The target is Immunity protein 22 from Bacillales.

Target sequence: MEKKGYVSMFIGDVSSFEELESYVMQSYTEDGDWVNSQFEKDFSIEYYDEDFLEVEFYNEPSNDLRVILKGFSYDEKIIPGFIGICGEYLDQEVNSVILLYNFAYDGTVKETNRFRFLGALPYM

Starting binder sequence: DEADLLVRRAKRSMPSENAAELERAVAGQSGEAIEASQRLLARVEKQYAKDKNNGSVSSRTKRRQAAAIRMLFRLIRVLKAMQ

The predicted pose of the binder on its target:
Amino acid sequence: MEKKGYVSMFIGDVSSFEELESYVMQSYTEDGDWVNSQFEKDFSIEYYDEDFLEVEFYNEPSNDLRVILKGFSYDEKIIPGFIGICGEYLDQEVNSVILLYNFAYDGTVKETNRFRFLGALPYM
Amino acid sequence: DEADLLVRRAKRSMPSENAAELERAVAGQSGEAIEASQRLLARVEKQYAKDKNNGSVSSRTKRRQAAAIRMLFRLIRVLKAMQ
Repeated sequence: MEKKGYVSMFIGDVSSFEELESYVMQSYTEDGDWVNSQFEKDFSIEYYDEDFLEVEFYNEPSNDLRVILKGFSYDEKIIPGFIGICGEYLDQEVNSVILLYNFAYDGTVKETNRFRFLGALPYM
Repeated sequence: DEADLLVRRAKRSMPSENAAELERAVAGQSGEAIEASQRLLARVEKQYAKDKNNGSVSSRTKRRQAAAIRMLFRLIRVLKAMQ
């Protein structure tokens, strides 16, 4: 799970940036109890450092890794790395990316209705 | 290591002027980096306070400001620990 120097990549489709942010938003109940995001629930993630989550939503979907990963922290290392695993182009266009830094996802859920785990790679 | 990631995360969450200021400061000595990060934190906190209840400011902008505040605060703690 937590692993320094690794990044985990998830891709998917949502209707808006607000929906993406709601999907990854951690919250508290009225009684002050912490509530996992739907993202954490979907992938059975018990804990991650929210300060190391980066997300992006694109109005125009793309299957080009160079396009959908541009602008993320360490994109100069992450782009070649994921191209090495997936090729330059995904099998389908996506409009949303979730990157979890210092985290190597090793759960059994690889795909939900909206998001799919692509892999975990070193960014350092 | 963690400081470099925090700098990259902070720069992504702020306007280009502030990102450039942070970049220049972290290229210098750690004391200069701490002081610049503290100035940026105060600036972003002030802007966030003005924007927080302003309906004309997008939710995306407010969330980026909040993220920048968290990143800068954490960066300052890491930089101080490195002294």

All structures and effects on binding described here are computed, not measured.

The first candidate carries Q29G, in a binder loop where the glutamine has no lasting contact with the target. It is predicted to bind much more tightly than the starting binder. G29 makes no steady contact either, although binder R9 now rests against target D51. Glycine may let the loop bend more comfortably, but the contacts do not explain so large a gain. This candidate becomes the parent sequence, on which further edits are made.

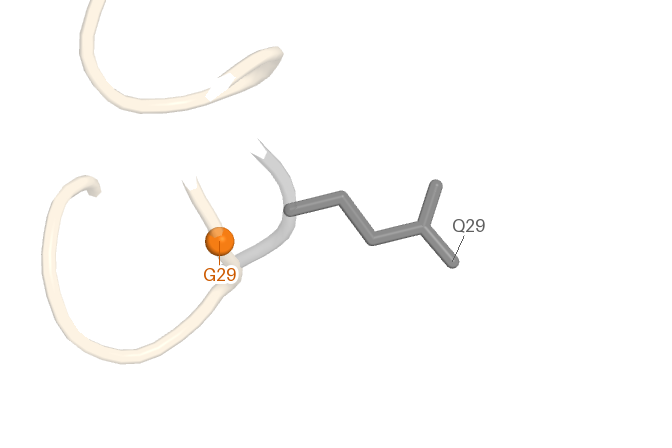
The Q29G site, with the old residue gray and the new one orange; target residues, blue in close-ups, are too distant to appear here. Only one of the repeated predictions is pictured each time, with dashes for its possible hydrogen bonds; the description keeps to bonds found in a majority of the models.

R8H changes an arginine in binder helix 1 that lies against target Y74 and forms a salt bridge with target E76. The edit is predicted to be strongly deleterious. Histidine still touches Y74, but it is shorter and mostly uncharged, and the salt bridge disappears. In this sequence, nothing seems to make up for that loss.

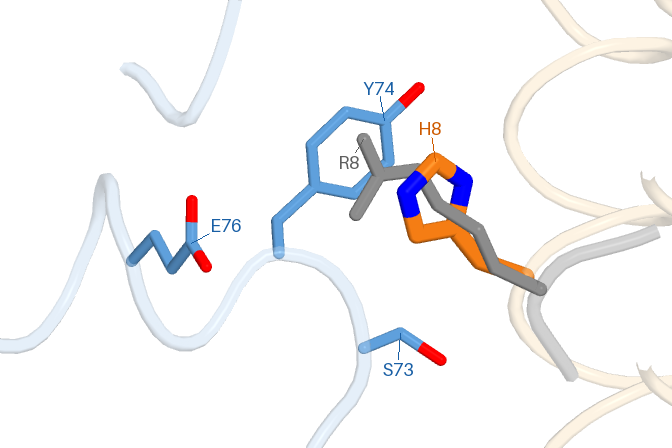
R8H beside target S73, Y74 and E76.

In binder helix 4, R60E reverses the charge of a residue that leans on target F17 and pairs with target E56. This candidate comes out behind in the prediction. The F17 contact is gone, and binder R9 also loses touch with target F52. The glutamate sits close to E56, so repulsion has probably replaced attraction.

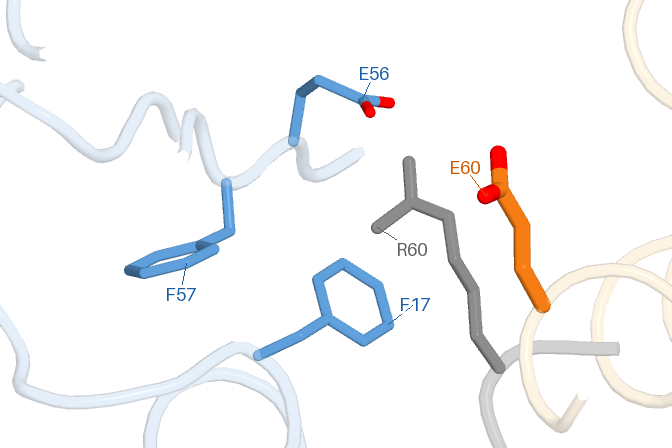
R60E with target F17, E56 and F57.

The next candidate combines R8F and R60L, putting hydrophobic side chains in place of the arginines that reach target Y74 and E76, and F17 and E56, respectively. It is expected to reduce affinity sharply. The binder cannot be placed reliably on the target, so there are no new contacts to read. The loss of salt bridges from both helices is a plausible cause, but the two edits cannot be judged separately.

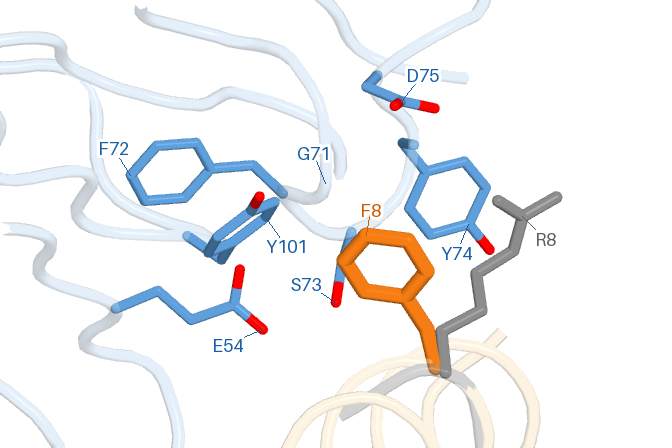
R8F, laid onto the pose of the parent sequence, near target F72, S73 and Y74.

R12V shortens a well-connected residue in helix 1. The arginine contacts target E54 and F72, forms salt bridges with E54 and E56, and hydrogen bonds to the backbone of V55 and G71. Much weaker binding is predicted, and no dependable binding arrangement emerges. Valine's side chain can make none of those polar interactions, on which this parent sequence appears to rely.

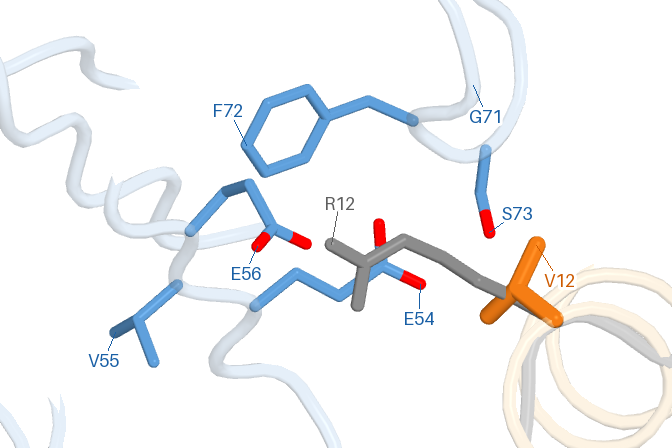
R12V, superimposed on the pose of the parent sequence, with target E54, E56, G71 and F72.

Binder M71, in helix 4, rests against target D51, and M71H puts a polar ring in its place. The edit is predicted to be very harmful. The binder's position becomes uncertain, so any explanation is tentative: a flexible methionine may fit this spot in a way that a rigid ring cannot.

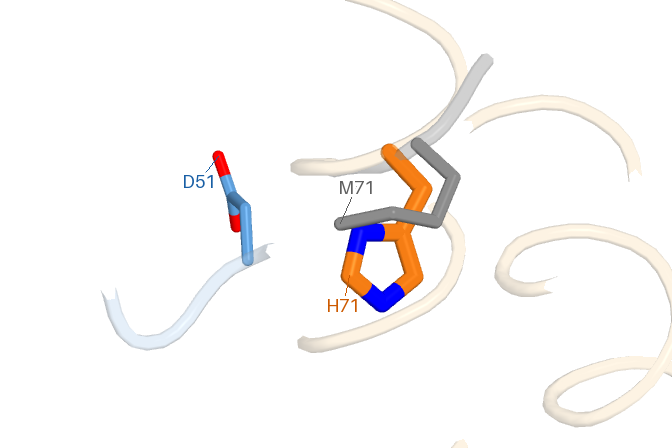
M71H next to target D51.

R63N and R74I are made together in helix 4. Binder R63 lies along target E21 and pairs with its charge, while binder R74 forms salt bridges with target D49 and D51 and presses against D51 and F52. The candidate falls far behind in the prediction, without a trustworthy model of the complex. Removing positive charge opposite an acidic surface may be responsible, though each edit's share is unknown.

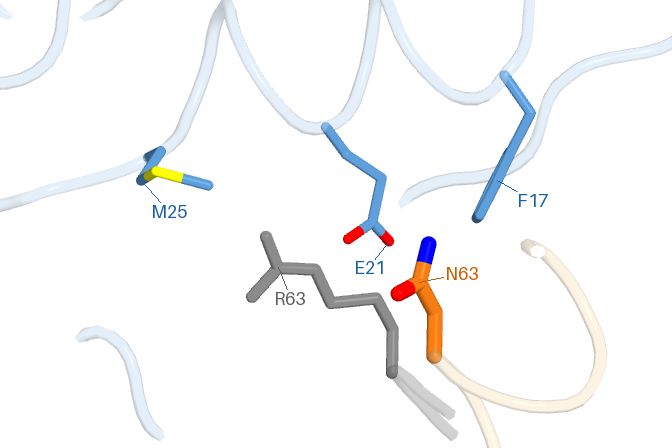
R63N with target F17, E21 and M25.

Another candidate pairs R8H with S13E in helix 1. Binder R8 touches target Y74 and pairs with E76, whereas S13 has no stable partner on the target. Together the edits are predicted to be beneficial. H8 lies against target S73 and Y74 and makes a backbone hydrogen bond to S73. E13 sits near the like charge of target E54, and binder R9 loses its packing against target D51 and F52.

Since R8H alone fares badly, S13E makes the difference when histidine is present, although its own contact does not explain why. It might shift helix 1 so that H8 meets the target loop more favorably. Both edits join Q29G in the parent sequence.

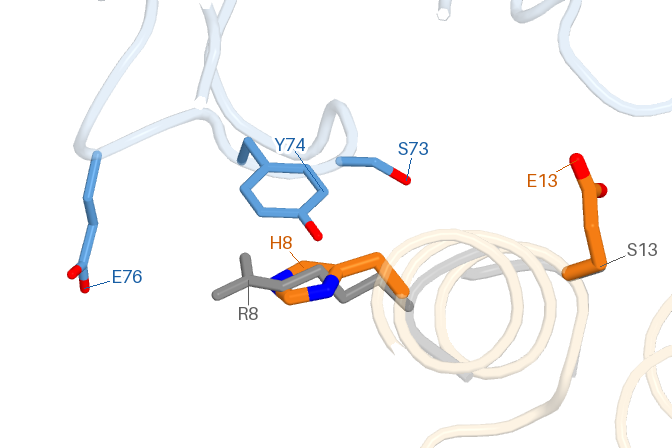
R8H and S13E, shown with target S73, Y74 and E76.

R70V replaces the helix 4 arginine that forms salt bridges with target E50 and D51. This candidate is predicted to bind more weakly. Valine only grazes D51, and binder R9 loses its hydrogen bond to the backbone of target L53. A short, neutral side chain probably lacks both the reach and the charge to engage this acidic loop.

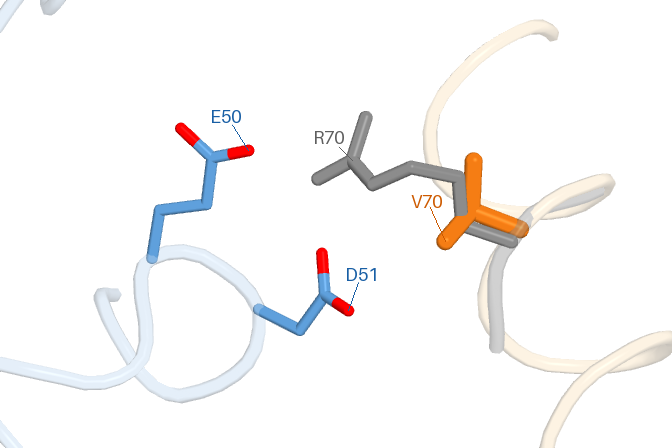
R70V opposite target E50 and D51.

D4T and H8F both alter helix 1, where D4 hydrogen bonds to target Y74 and H8 contacts target S73 and Y74. The pair is expected to reduce affinity. T4 lies against Y74 and F8 against S73 and Y74, but the hydrogen bonds from both positions are gone, as is the one from binder R9 to target L53. Packing alone seems a poor substitute here, though neither edit is tested by itself.

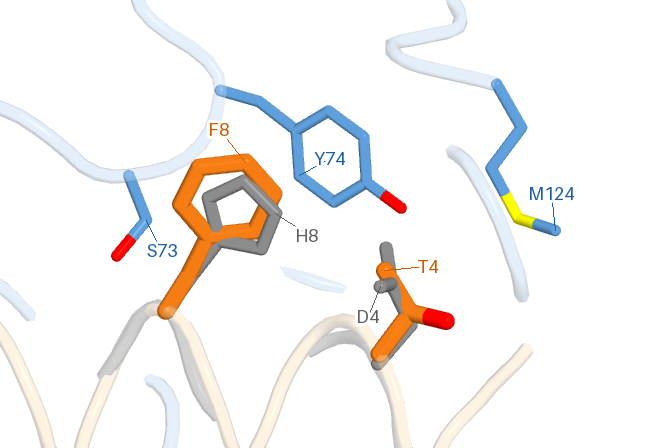
H8F and D4T with target S73, Y74 and M124.

M71V puts a small, branched hydrophobic residue in place of the methionine lying against target D51. The prediction is strongly deleterious. V71 scarcely reaches D51. Binder R9 and R70 gain contacts with target E50, but R9 loses its salt bridge to target E54, and binder H8 its backbone hydrogen bond to target S73. Together with M71H, this suggests that methionine's length and flexibility help seat the whole binder.

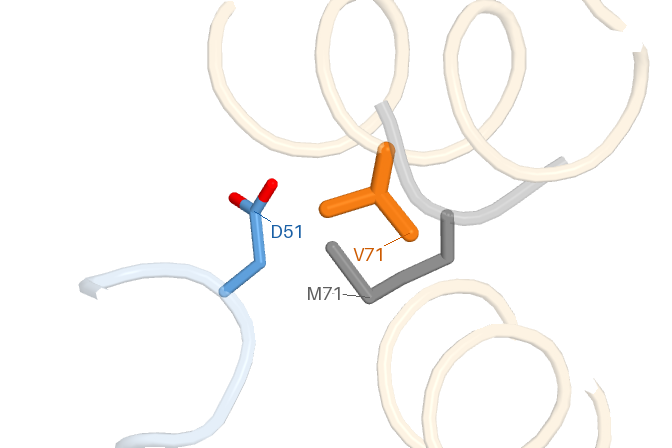
M71V next to target D51.

L5D introduces a charge in helix 1, where leucine nestles among target F52, Y74 and Y101 and makes a backbone hydrogen bond to Y74. A large drop in affinity is expected, and the binder has no well-defined placement. The likely reason is that this aromatic patch suits a hydrophobic partner, while an aspartate is costly to pull out of water.

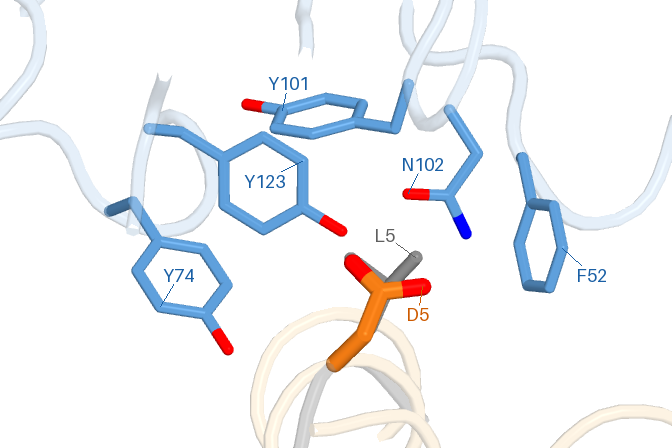
L5D, overlaid on the pose of the parent sequence, among target F52, Y74 and Y101.

R63Y exchanges the helix 4 arginine paired with target E21 for an aromatic residue. This candidate comes out far ahead in the prediction. Tyrosine gives up the salt bridge but stays against E21 and also reaches target F17 and V55. Elsewhere, binder S59 meets target E18, and binder R9 gains contact with target D51 and a backbone hydrogen bond to S73, while H8 no longer packs against S73. The broad ring probably covers nonpolar surface that arginine leaves unused. R63Y is carried into the parent sequence.

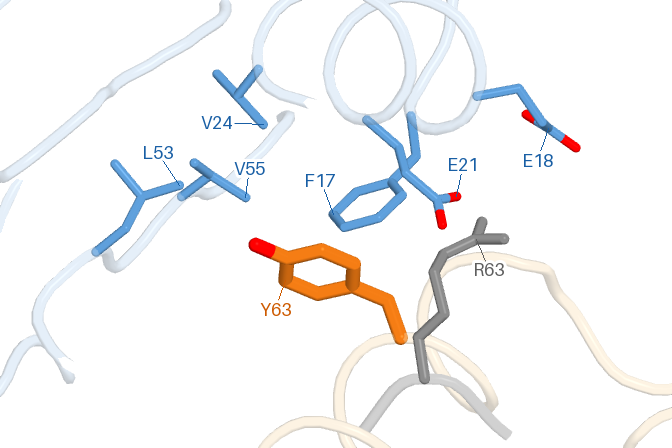
R63Y with target F17, E18, E21 and V55.

R12V is now made in this parent sequence, where the arginine still contacts target E54, V55, E56, G71 and F72. The edit is predicted to be roughly neutral and is not kept. Valine loses the salt bridges and hydrogen bonds but fits against target E54, F72 and S73, and binder H8 packs against S73 again. The contrast with the earlier R12V candidate suggests that the intervening edits (R8H, S13E and R63Y) leave the interface less dependent on R12.

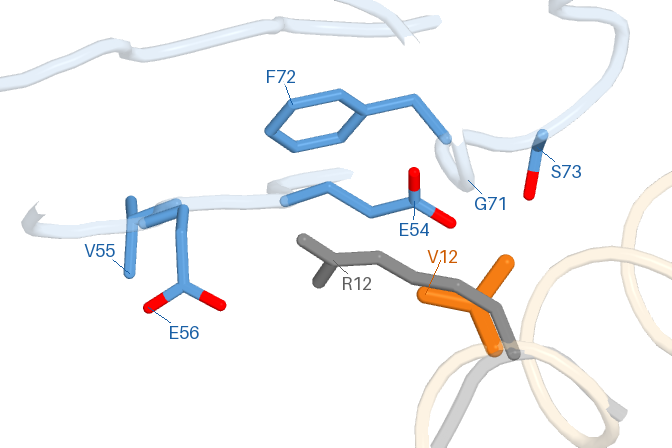
R12V beside target E54, F72 and S73.

H8N and R60H change a residue in each contacting helix. H8 lies against target Y74 and hydrogen bonds to S73 and Y74, while R60 touches target F17 and pairs with E56. The combination is predicted to be harmful. N8 touches S73 and Y74 without those hydrogen bonds, and H60 keeps F17 but offers E56 a hydrogen bond in place of a salt bridge. Binder D4 loses its bond to target Y74, and binder R9 loses its packing against target D51 and its salt bridge to E54. Weaker polar contacts probably add up, and either edit could contribute.

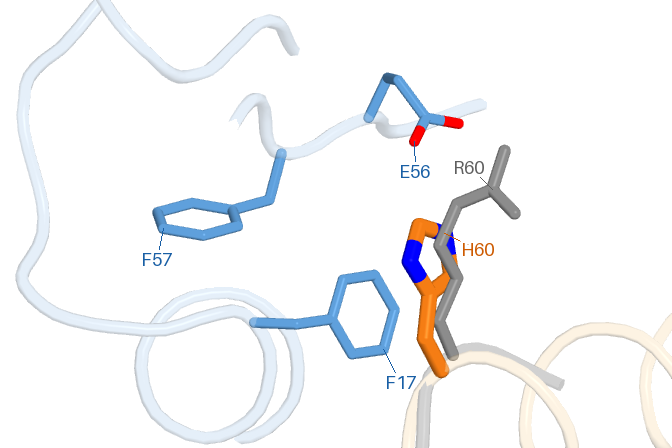
R60H with target F17, E56 and F57.

H8F and R9Y place large aromatic rings side by side in helix 1. In the parent sequence, H8 engages target S73 and Y74, while R9 pairs with target E54 and makes backbone hydrogen bonds with D51, L53 and S73. This candidate is predicted to bind far more weakly, and its position on the target is unresolved. Disrupting the polar network around R9 is a reasonable explanation, but H8F may also play a part.

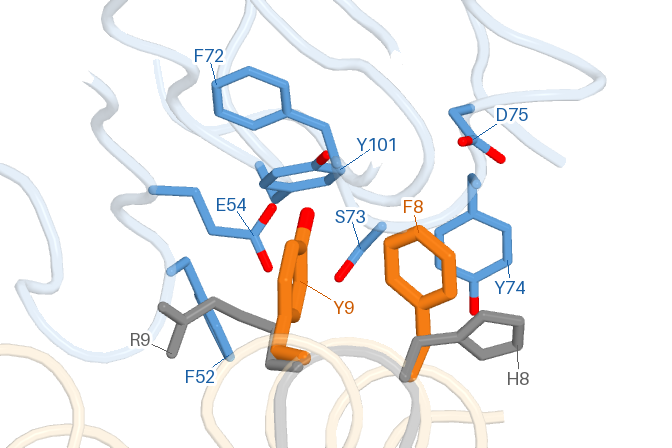
R9Y and H8F, laid onto the pose of the parent sequence, near target F52, E54, S73 and Y74.

The best design overall carries R8H, S13E, Q29G and R63Y. It is predicted to bind much more tightly than the starting binder, with a confidently modelled interface.

Final binder sequence: DEADLLVHRAKREMPSENAAELERAVAGGSGEAIEASQRLLARVEKQYAKDKNNGSVSSRTKYRQAAAIRMLFRLIRVLKAMQ

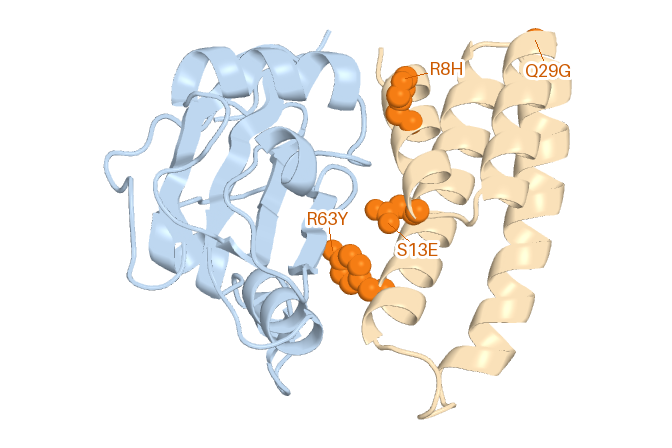
The whole final complex, with the target pale blue, the binder pale orange and the side chains that differ from the start as orange spheres.

The predictions favor a binder that meets this target's acidic residues with long, positive side chains and covers its aromatic patches with nonpolar surface. On helix 1, that means a hydrophobic L5 against target F52, Y74 and Y101, and R9 reaching target E54 and the nearby backbone. Binder D4 and H8 supply hydrogen bonds around target S73 and Y74, though histidine is favored only alongside E13. Binder R12 is well connected, yet valine is tolerated there in the final sequence.

On helix 4, the predictions favor an aromatic Y63 against target F17, E21 and V55, and a long, flexible M71 against target D51. Around them, binder R60 and R64 pair with target E56, and binder R70 and R74 with the target's D49, E50 and D51 loop. Away from the interface, glycine is preferred at binder position 29.

The edits predicted to be worth avoiding are an acidic residue at binder position 5 or 60, valine at 70, and histidine or valine at 71. Every candidate with phenylalanine at position 8 also comes out behind, although each carries a second edit.